Editing a minibinder against a Luteibacter universal stress protein

The target is a universal stress protein from Luteibacter (possibly one domain of it): MFKHILLPTDCTPLSLRAARVAVELARRCGATLSVLHVTRSAPSHAHRGGEAAVAEIDRAVEAQRIHATHLGEVEALAIGMGVRCSAAETEHTSPSRAIVEFADRHGCDLIVMATHGKHGLKRLVLGSQTEQVLLASDVPVLVCP

The starting binder has 63 residues: NRRKLKALVARYVATFFALARQYIRDMARAGEFMTKEEIEENYEDAKEVAFDRFQRELAEIDQ

Backbone model:
């Protein structure tokens, strides 16, 4: 029986499918749920003029607002189903490594994660973040396409 | 029910991993029998089929 489920999220609407599965599994198992958002370190190389810097700040603020809303939605879902839940954020150059390391450090025994299933960006990348976690993880990885 | 749930999760995890391995093998031979586009469509379709089955079986397990 699973005791501690890890839900890595990229805070997109597609991630809610994985969140619903993770919360339902945690409820059935009596497991604790950890929600992890990994921000990829992307050192800016753009030392451009003030308009470019302002646009960068505006995008960062909007991204933070979207991330906070998504994490709140997942926590609310967990609360509504009686699942003990915590949320964490970390910055890492490799999101897949951050996920696997978090699972090991916190004793997670199942990873439930989304993949961006239908189009575009995902089919361009062999060894996407999800596949990288699959290959590197010592615990089962339940992927929600 | 707990035994059924753990077995269901294990079976789906193994199925998805096998699909990912097949995708990698197919992409290594892209252009021989299937194009990259056909391989990617097959992978996406197979993932959806496996996940739909998982969800149906999950719903059938009593709490």

The site centres on a hydrophobic target strand and its flanking prolines, Pro140 to Pro145. The binder's first helix covers it with Val9, Tyr12, Val13 and Phe16, and its second adds Lys47, Phe51 and Phe54. Around this lie the target's N-terminus, its Leu134 and Leu135, and charged target residues including Arg17, Arg28 and Glu131. Residues below are the binder's unless marked as the target's. All structures and binding effects are computed, not measured.

1. Here's what tyrosine 12 to phenylalanine, glutamate 40 to aspartate and glutamate 44 to tyrosine do to the starting binder: they lower predicted affinity. Phe12 still lies against target Leu142 but lacks the hydroxyl that hydrogen-bonds to target Val143's backbone. On the second helix, Asp40 keeps the salt bridge to target Arg123 without the packing, while Tyr44 reaches target Lys118. Any of the three could be responsible, and the start remains the working design.

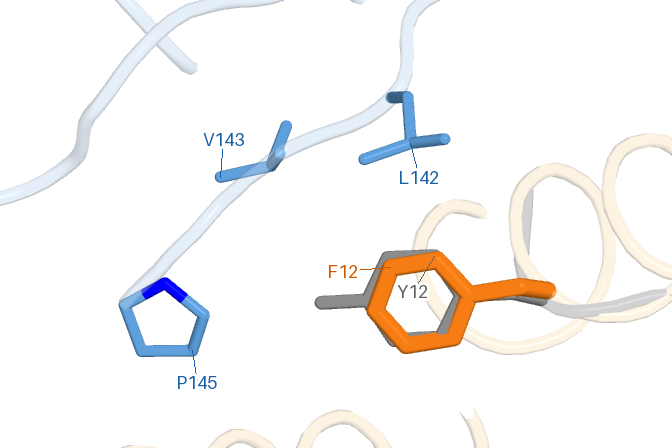
Tyrosine 12 to phenylalanine near target Leu142 and Val143, with the old side chain gray, the new one orange and target residues blue. Throughout, dashed lines are the polar contacts of just the one model drawn; a bond that most other predictions lack is treated as absent in the text.

2. What glutamine 55 to tyrosine and aspartate 62 to glutamine do to predicted binding is leave it about as is. Tyr55, on the second helix, turns a glancing contact with target Val21 into real packing, while Gln62 in the tail loses a faint contact with target Arg28. Neither edit is kept.

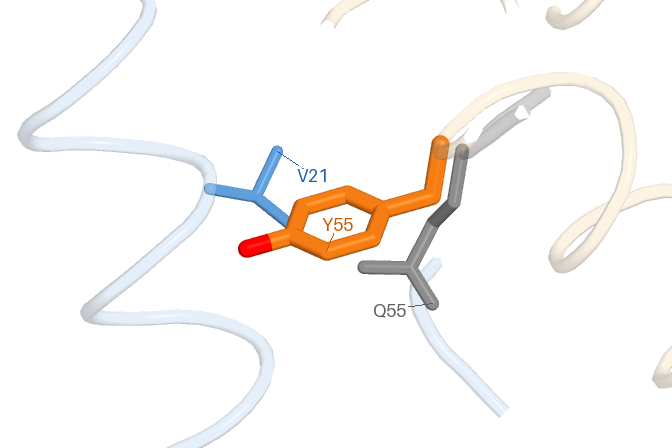
Glutamine 55 to tyrosine beside target Val21.

3. Once valine 13 to isoleucine, glutamate 40 to aspartate and isoleucine 61 to aspartate are introduced, the binder is predicted to be far weaker. No reliable complex emerges, so the new contacts are unknown. Ile13 might crowd the spot Val13 fills against target Pro140, Val141 and Leu142, or Asp61 might disturb the tail's backbone hydrogen bond to target Arg28.

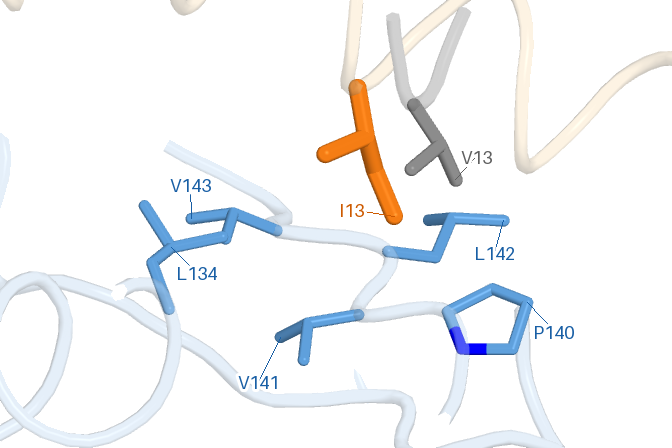
Valine 13 to isoleucine, overlaid on the working design's pose near target Pro140, Val141 and Leu142.

4. Compared with the working design, the variant carrying valine 13 to alanine and glutamine 55 to leucine shows essentially no change in predicted affinity. Ala13 reaches only target Pro140, Leu55 has no lasting contact, and Tyr12 loses its packing and hydrogen bond. New contacts, including Lys6 on target Phe2 and Phe16 on target Leu142, may compensate. The edits are dropped, but they suggest that Tyr12's hydrogen bond is not indispensable.

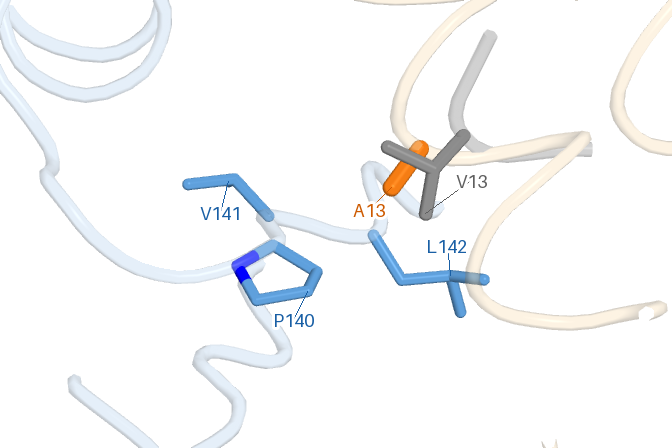
Valine 13 to alanine by target Pro140, Val141 and Leu142.

5. The complex bearing phenylalanine 16 to valine and lysine 47 to glutamate is predicted to be looser than with the working design. The smaller Val16 holds target Val143 but loses target Leu134. Glu47 still rests on target Pro145, while Tyr43 loses its hydrogen bond to target Glu131. Repulsion between the two glutamates is plausible, though it can't be separated from the lost bulk at 16.

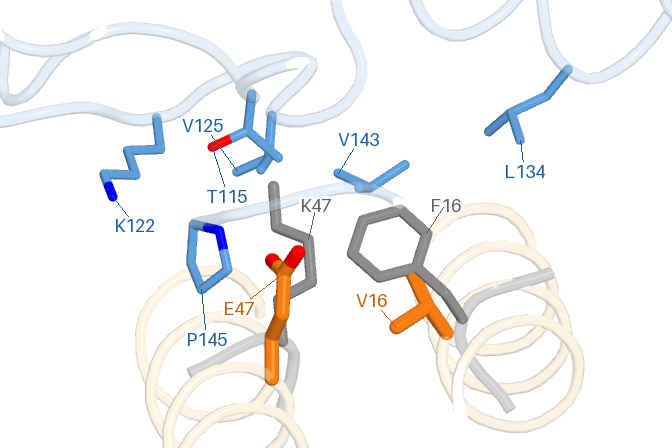
Lysine 47 to glutamate and phenylalanine 16 to valine, with target Leu134, Val143 and Pro145.

6. Here's what lysine 6 to tyrosine, alanine 10 to leucine and arginine 21 to glutamine do: they raise predicted affinity. All lie on the first helix. Where Lys6 only grazes target Met1, Tyr6 packs against target Met1 and Phe2. Leu10 reaches target Pro140, which alanine does not, and neighbouring Val9 picks up target Leu25 and Leu110. Position 21 makes no lasting contact either way, so wider hydrophobic coverage is the likely explanation. This becomes the working design.

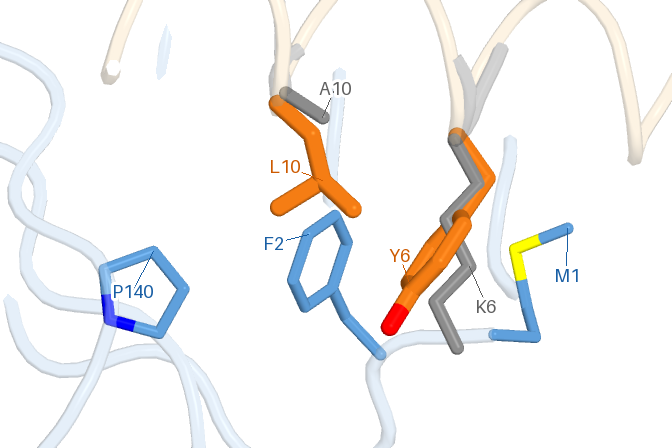
Lysine 6 to tyrosine and alanine 10 to leucine, with target Met1, Phe2 and Pro140.

7. What leucine 5 to phenylalanine and lysine 47 to phenylalanine do to modelled binding is weaken it greatly. The variant can't be placed with confidence. Leu5, on the first helix, normally leans on target Arg28, and Lys47 on target Pro145; a rigid ring may fit poorly in either place.

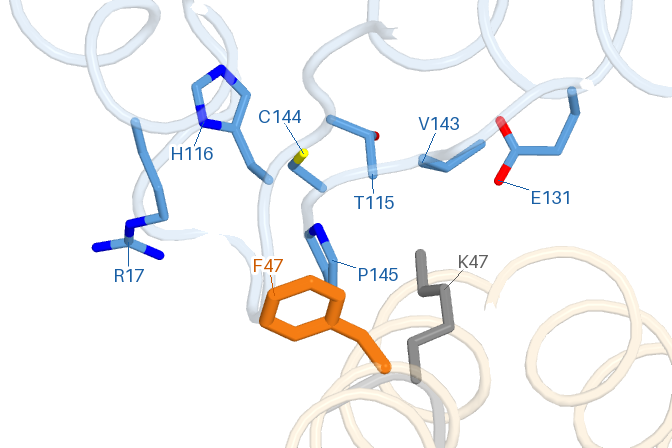
Lysine 47 to phenylalanine, overlaid on the working design's pose near target Thr115, Glu131 and Pro145.

8. Once tyrosine 6 to tryptophan, isoleucine 24 to valine and glutamate 44 to methionine go in, the binder becomes far weaker in the prediction. Without a trustworthy pose, the cause is a guess. Tryptophan may be too large beside target Met1 and Phe2, or valine may shorten the first helix's reach to target Leu135. Glu44 has no stable contact to lose.

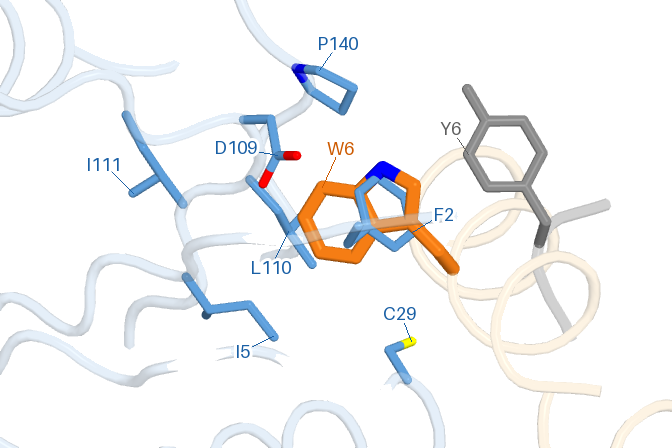
Tyrosine 6 to tryptophan, overlaid on the working design's pose near target Phe2, Leu110 and Pro140.

9. Compared with the working design, the variant carrying phenylalanine 16 to isoleucine and glutamate 44 to arginine shows a gain in predicted affinity. Ile16 keeps target Val143 but gives up target Leu134 and Pro145, and Glu48 now packs against that proline. Arg44, like Glu44, has no persistent partner. The contacts don't readily explain the gain, though removing the ring may let the helices settle better. Both edits enter the working design.

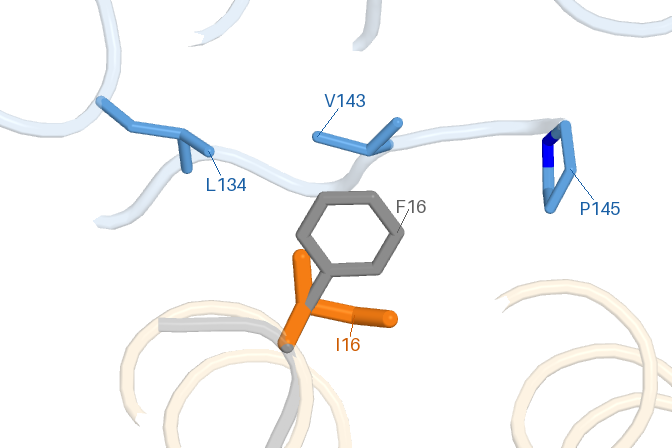
Phenylalanine 16 to isoleucine among target Leu134, Val143 and Pro145.

10. The complex bearing valine 13 to threonine and isoleucine 24 to arginine is expected to be about as tight as the working design's. Threonine has nearly valine's shape and keeps its partners, while Arg24 still meets target Leu135, presumably through its aliphatic stem. The working design stays.

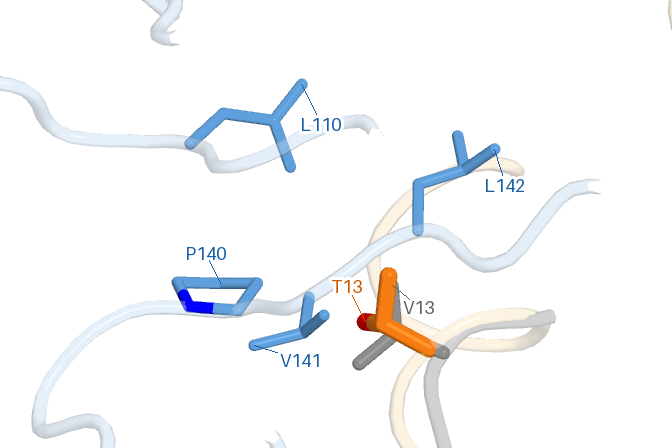
Valine 13 to threonine beside target Pro140, Val141 and Leu142.

11. Here's what asparagine 1 to serine, valine 13 to threonine and phenylalanine 17 to tyrosine do: they sharply lower predicted affinity. No dependable binding mode is found. Thr13 is tolerated in variant 10 and Asn1 holds no target residue, so suspicion falls on Tyr17. It adds a hydroxyl where the first helix meets hydrophobic target Leu135, though it is never tested alone.

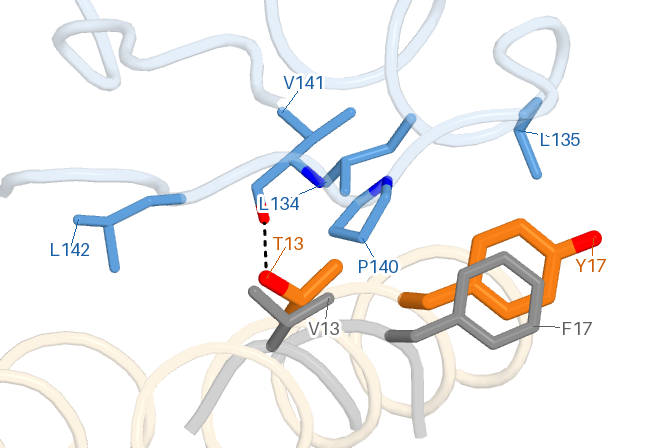
Valine 13 to threonine and phenylalanine 17 to tyrosine, with target Leu134, Leu135 and Pro140.

12. What isoleucine 24 to tryptophan and lysine 47 to aspartate do to predicted binding is weaken it. In the working design, Lys47 forms a salt bridge with target Glu131 and Tyr43 hydrogen-bonds to it, and both links disappear. Asp47 pairs with target Arg123 instead, Trp24 adds packing on target Glu131, and fresh contacts form around target Leu121. As in variant 5, an acid at 47 seems a poor match, despite the new contacts.

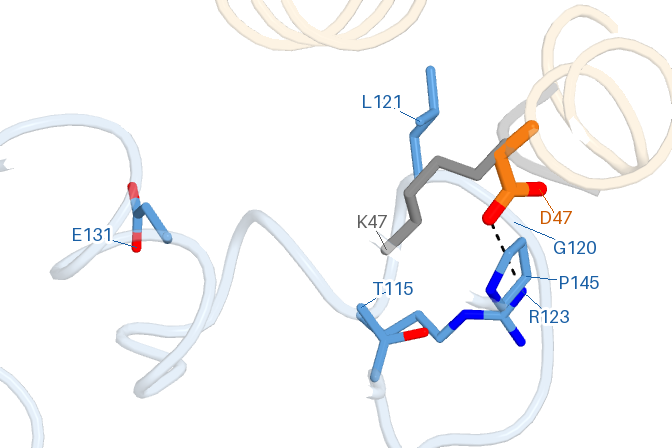
Lysine 47 to aspartate with target Leu121, Arg123, Glu131 and Pro145.

13. Once alanine 20 to isoleucine, glutamate 48 to tyrosine and glutamine 63 to methionine are introduced, the binder is computed to be weaker. Ile20 on the first helix gains packing against target Leu134, and the terminal Met63 stays on target Arg28. Tyr48 on the second helix keeps target Pro145 but forfeits the salt bridge to target Arg17, which may outweigh the added packing.

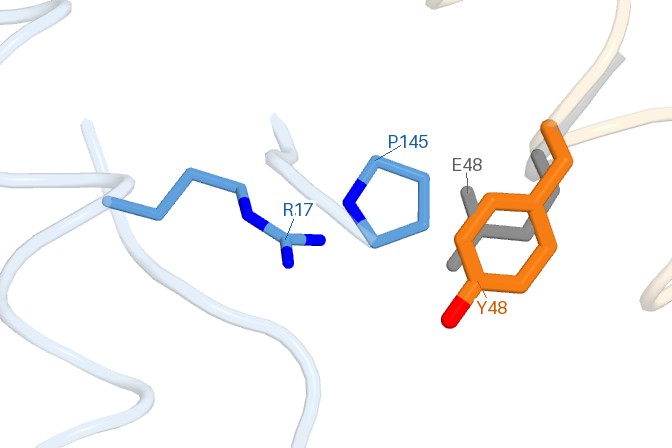
Glutamate 48 to tyrosine near target Arg17 and Pro145.

14. Compared with the working design, the variant carrying valine 13 to threonine, isoleucine 24 to arginine and tyrosine 43 to leucine shows a loss of predicted affinity. It differs from the neutral variant 10 only by Leu43, which implicates that second-helix edit. Leucine can't hydrogen-bond to target Glu131 and lies against target Val125 instead. Val9, Phe17 and Lys47 also lose packing, suggesting a shift that Arg24's new salt bridge to target Glu131 doesn't offset.

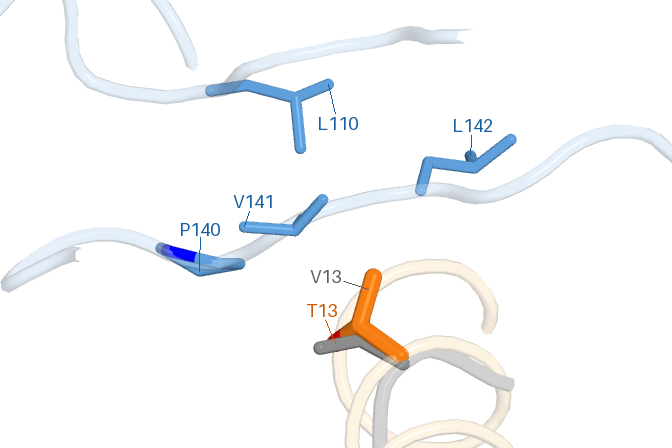
Valine 13 to threonine with target Leu110, Pro140, Val141 and Leu142.

15. The complex bearing arginine 3 to alanine, tyrosine 23 to glutamate and glutamate 41 to arginine is predicted to be far looser. Its geometry is uncertain, and the old contacts offer no explanation: on the first helix Arg3 only brushes target Met1 and Tyr23 has no firm partner, nor does Glu41 on the second.

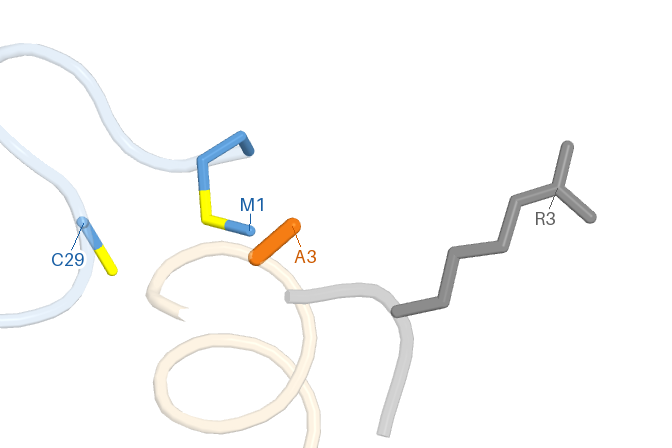
Arginine 3 to alanine, overlaid on the working design's pose near target Met1 and Cys29.

16. Here's what lysine 47 to methionine and glutamine 55 to methionine do: they keep predicted affinity roughly unchanged. Met47 trades target Glu131 and Pro145 for target Val125 and Leu126, and Met55 settles on target Val21. Tyr43 loses its hydrogen bond and Phe17 its packing, but the new hydrophobic contacts apparently compensate. Neither edit is carried forward.

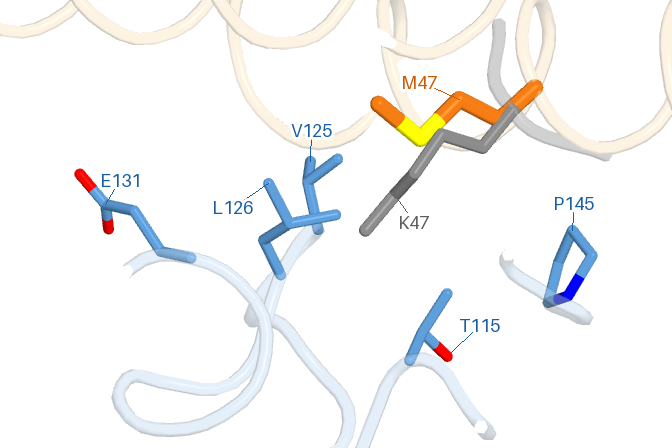
Lysine 47 to methionine with target Val125, Leu126, Glu131 and Pro145.

17. What tyrosine 6 to phenylalanine, tyrosine 23 to phenylalanine and glutamate 41 to tyrosine do to computed binding is leave it much as it is. Phe6 covers target Met1 and Phe2 as tyrosine does, suggesting that the ring matters more than the hydroxyl. Positions 23 and 41 still lack stable contacts, and the working design stands.

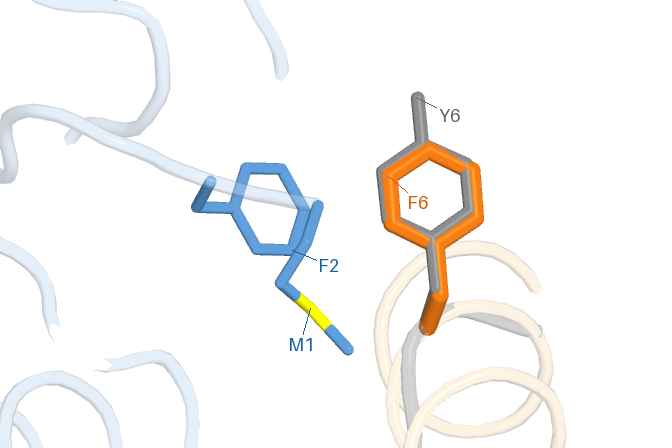
Tyrosine 6 to phenylalanine beside target Met1 and Phe2.

18. Once leucine 10 to lysine, isoleucine 16 to glutamine and phenylalanine 17 to leucine go in, the binder is expected to be weaker. Lys10 only skims target Pro140, while Leu17 retains target Leu135. Gln16 gains target Leu134 and a hydrogen bond to target Val143's backbone, but Glu48 and Phe51 lose some packing. Polar side chains on this hydrophobic patch probably cost more than the new bond returns.

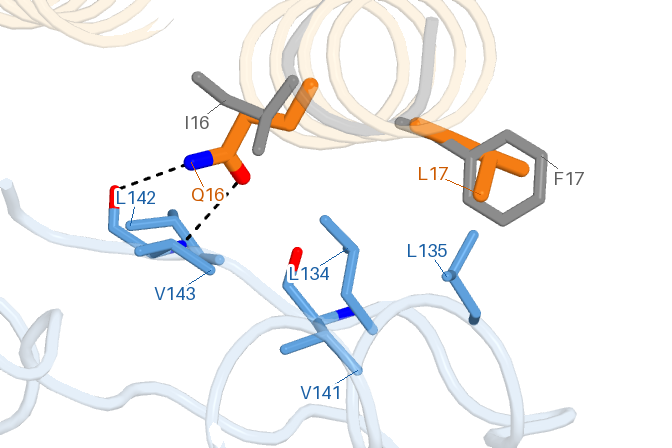
Isoleucine 16 to glutamine and phenylalanine 17 to leucine, with target Leu134, Leu135 and Val143.

The best design is variant 9, which has a confidently modelled interface and is predicted to bind better than the start. It carries Tyr6, Leu10, Ile16, Gln21 and Arg44: NRRKLYALVLRYVATIFALAQQYIRDMARAGEFMTKEEIEENYRDAKEVAFDRFQRELAEIDQ

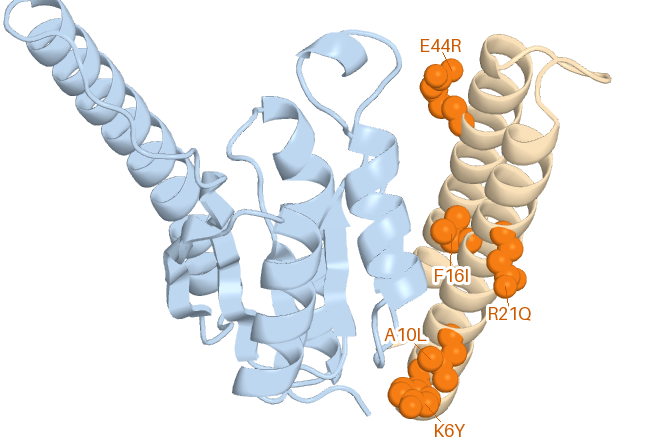
The final complex, with the target pale blue, the binder pale orange and side chains that differ from the start as orange spheres.

The predictions favor a continuous hydrophobic face over target Pro140 to Pro145: aliphatic residues at 9, 10 and 16, a compact one at 13, and the rings of Tyr12, Phe51 and Phe54. Tyrosine or phenylalanine at 6 extends that face to the target's N-terminus, while Phe17 and Ile24 cover target Leu135. At the rim they favor Tyr43 and Lys47 facing target Glu131, with methionine tolerated at 47, and Glu48 facing target Arg17. The binder's C-terminal backbone holds target Arg28.

They disfavor leucine at 43 and, less certainly because the edits come in groups, acids at 47, added polarity at 10, 16 or 17, and extra bulk at 5, 6 or 13 beyond the final design's. Additional contacts alone are no guarantee of tighter predicted binding.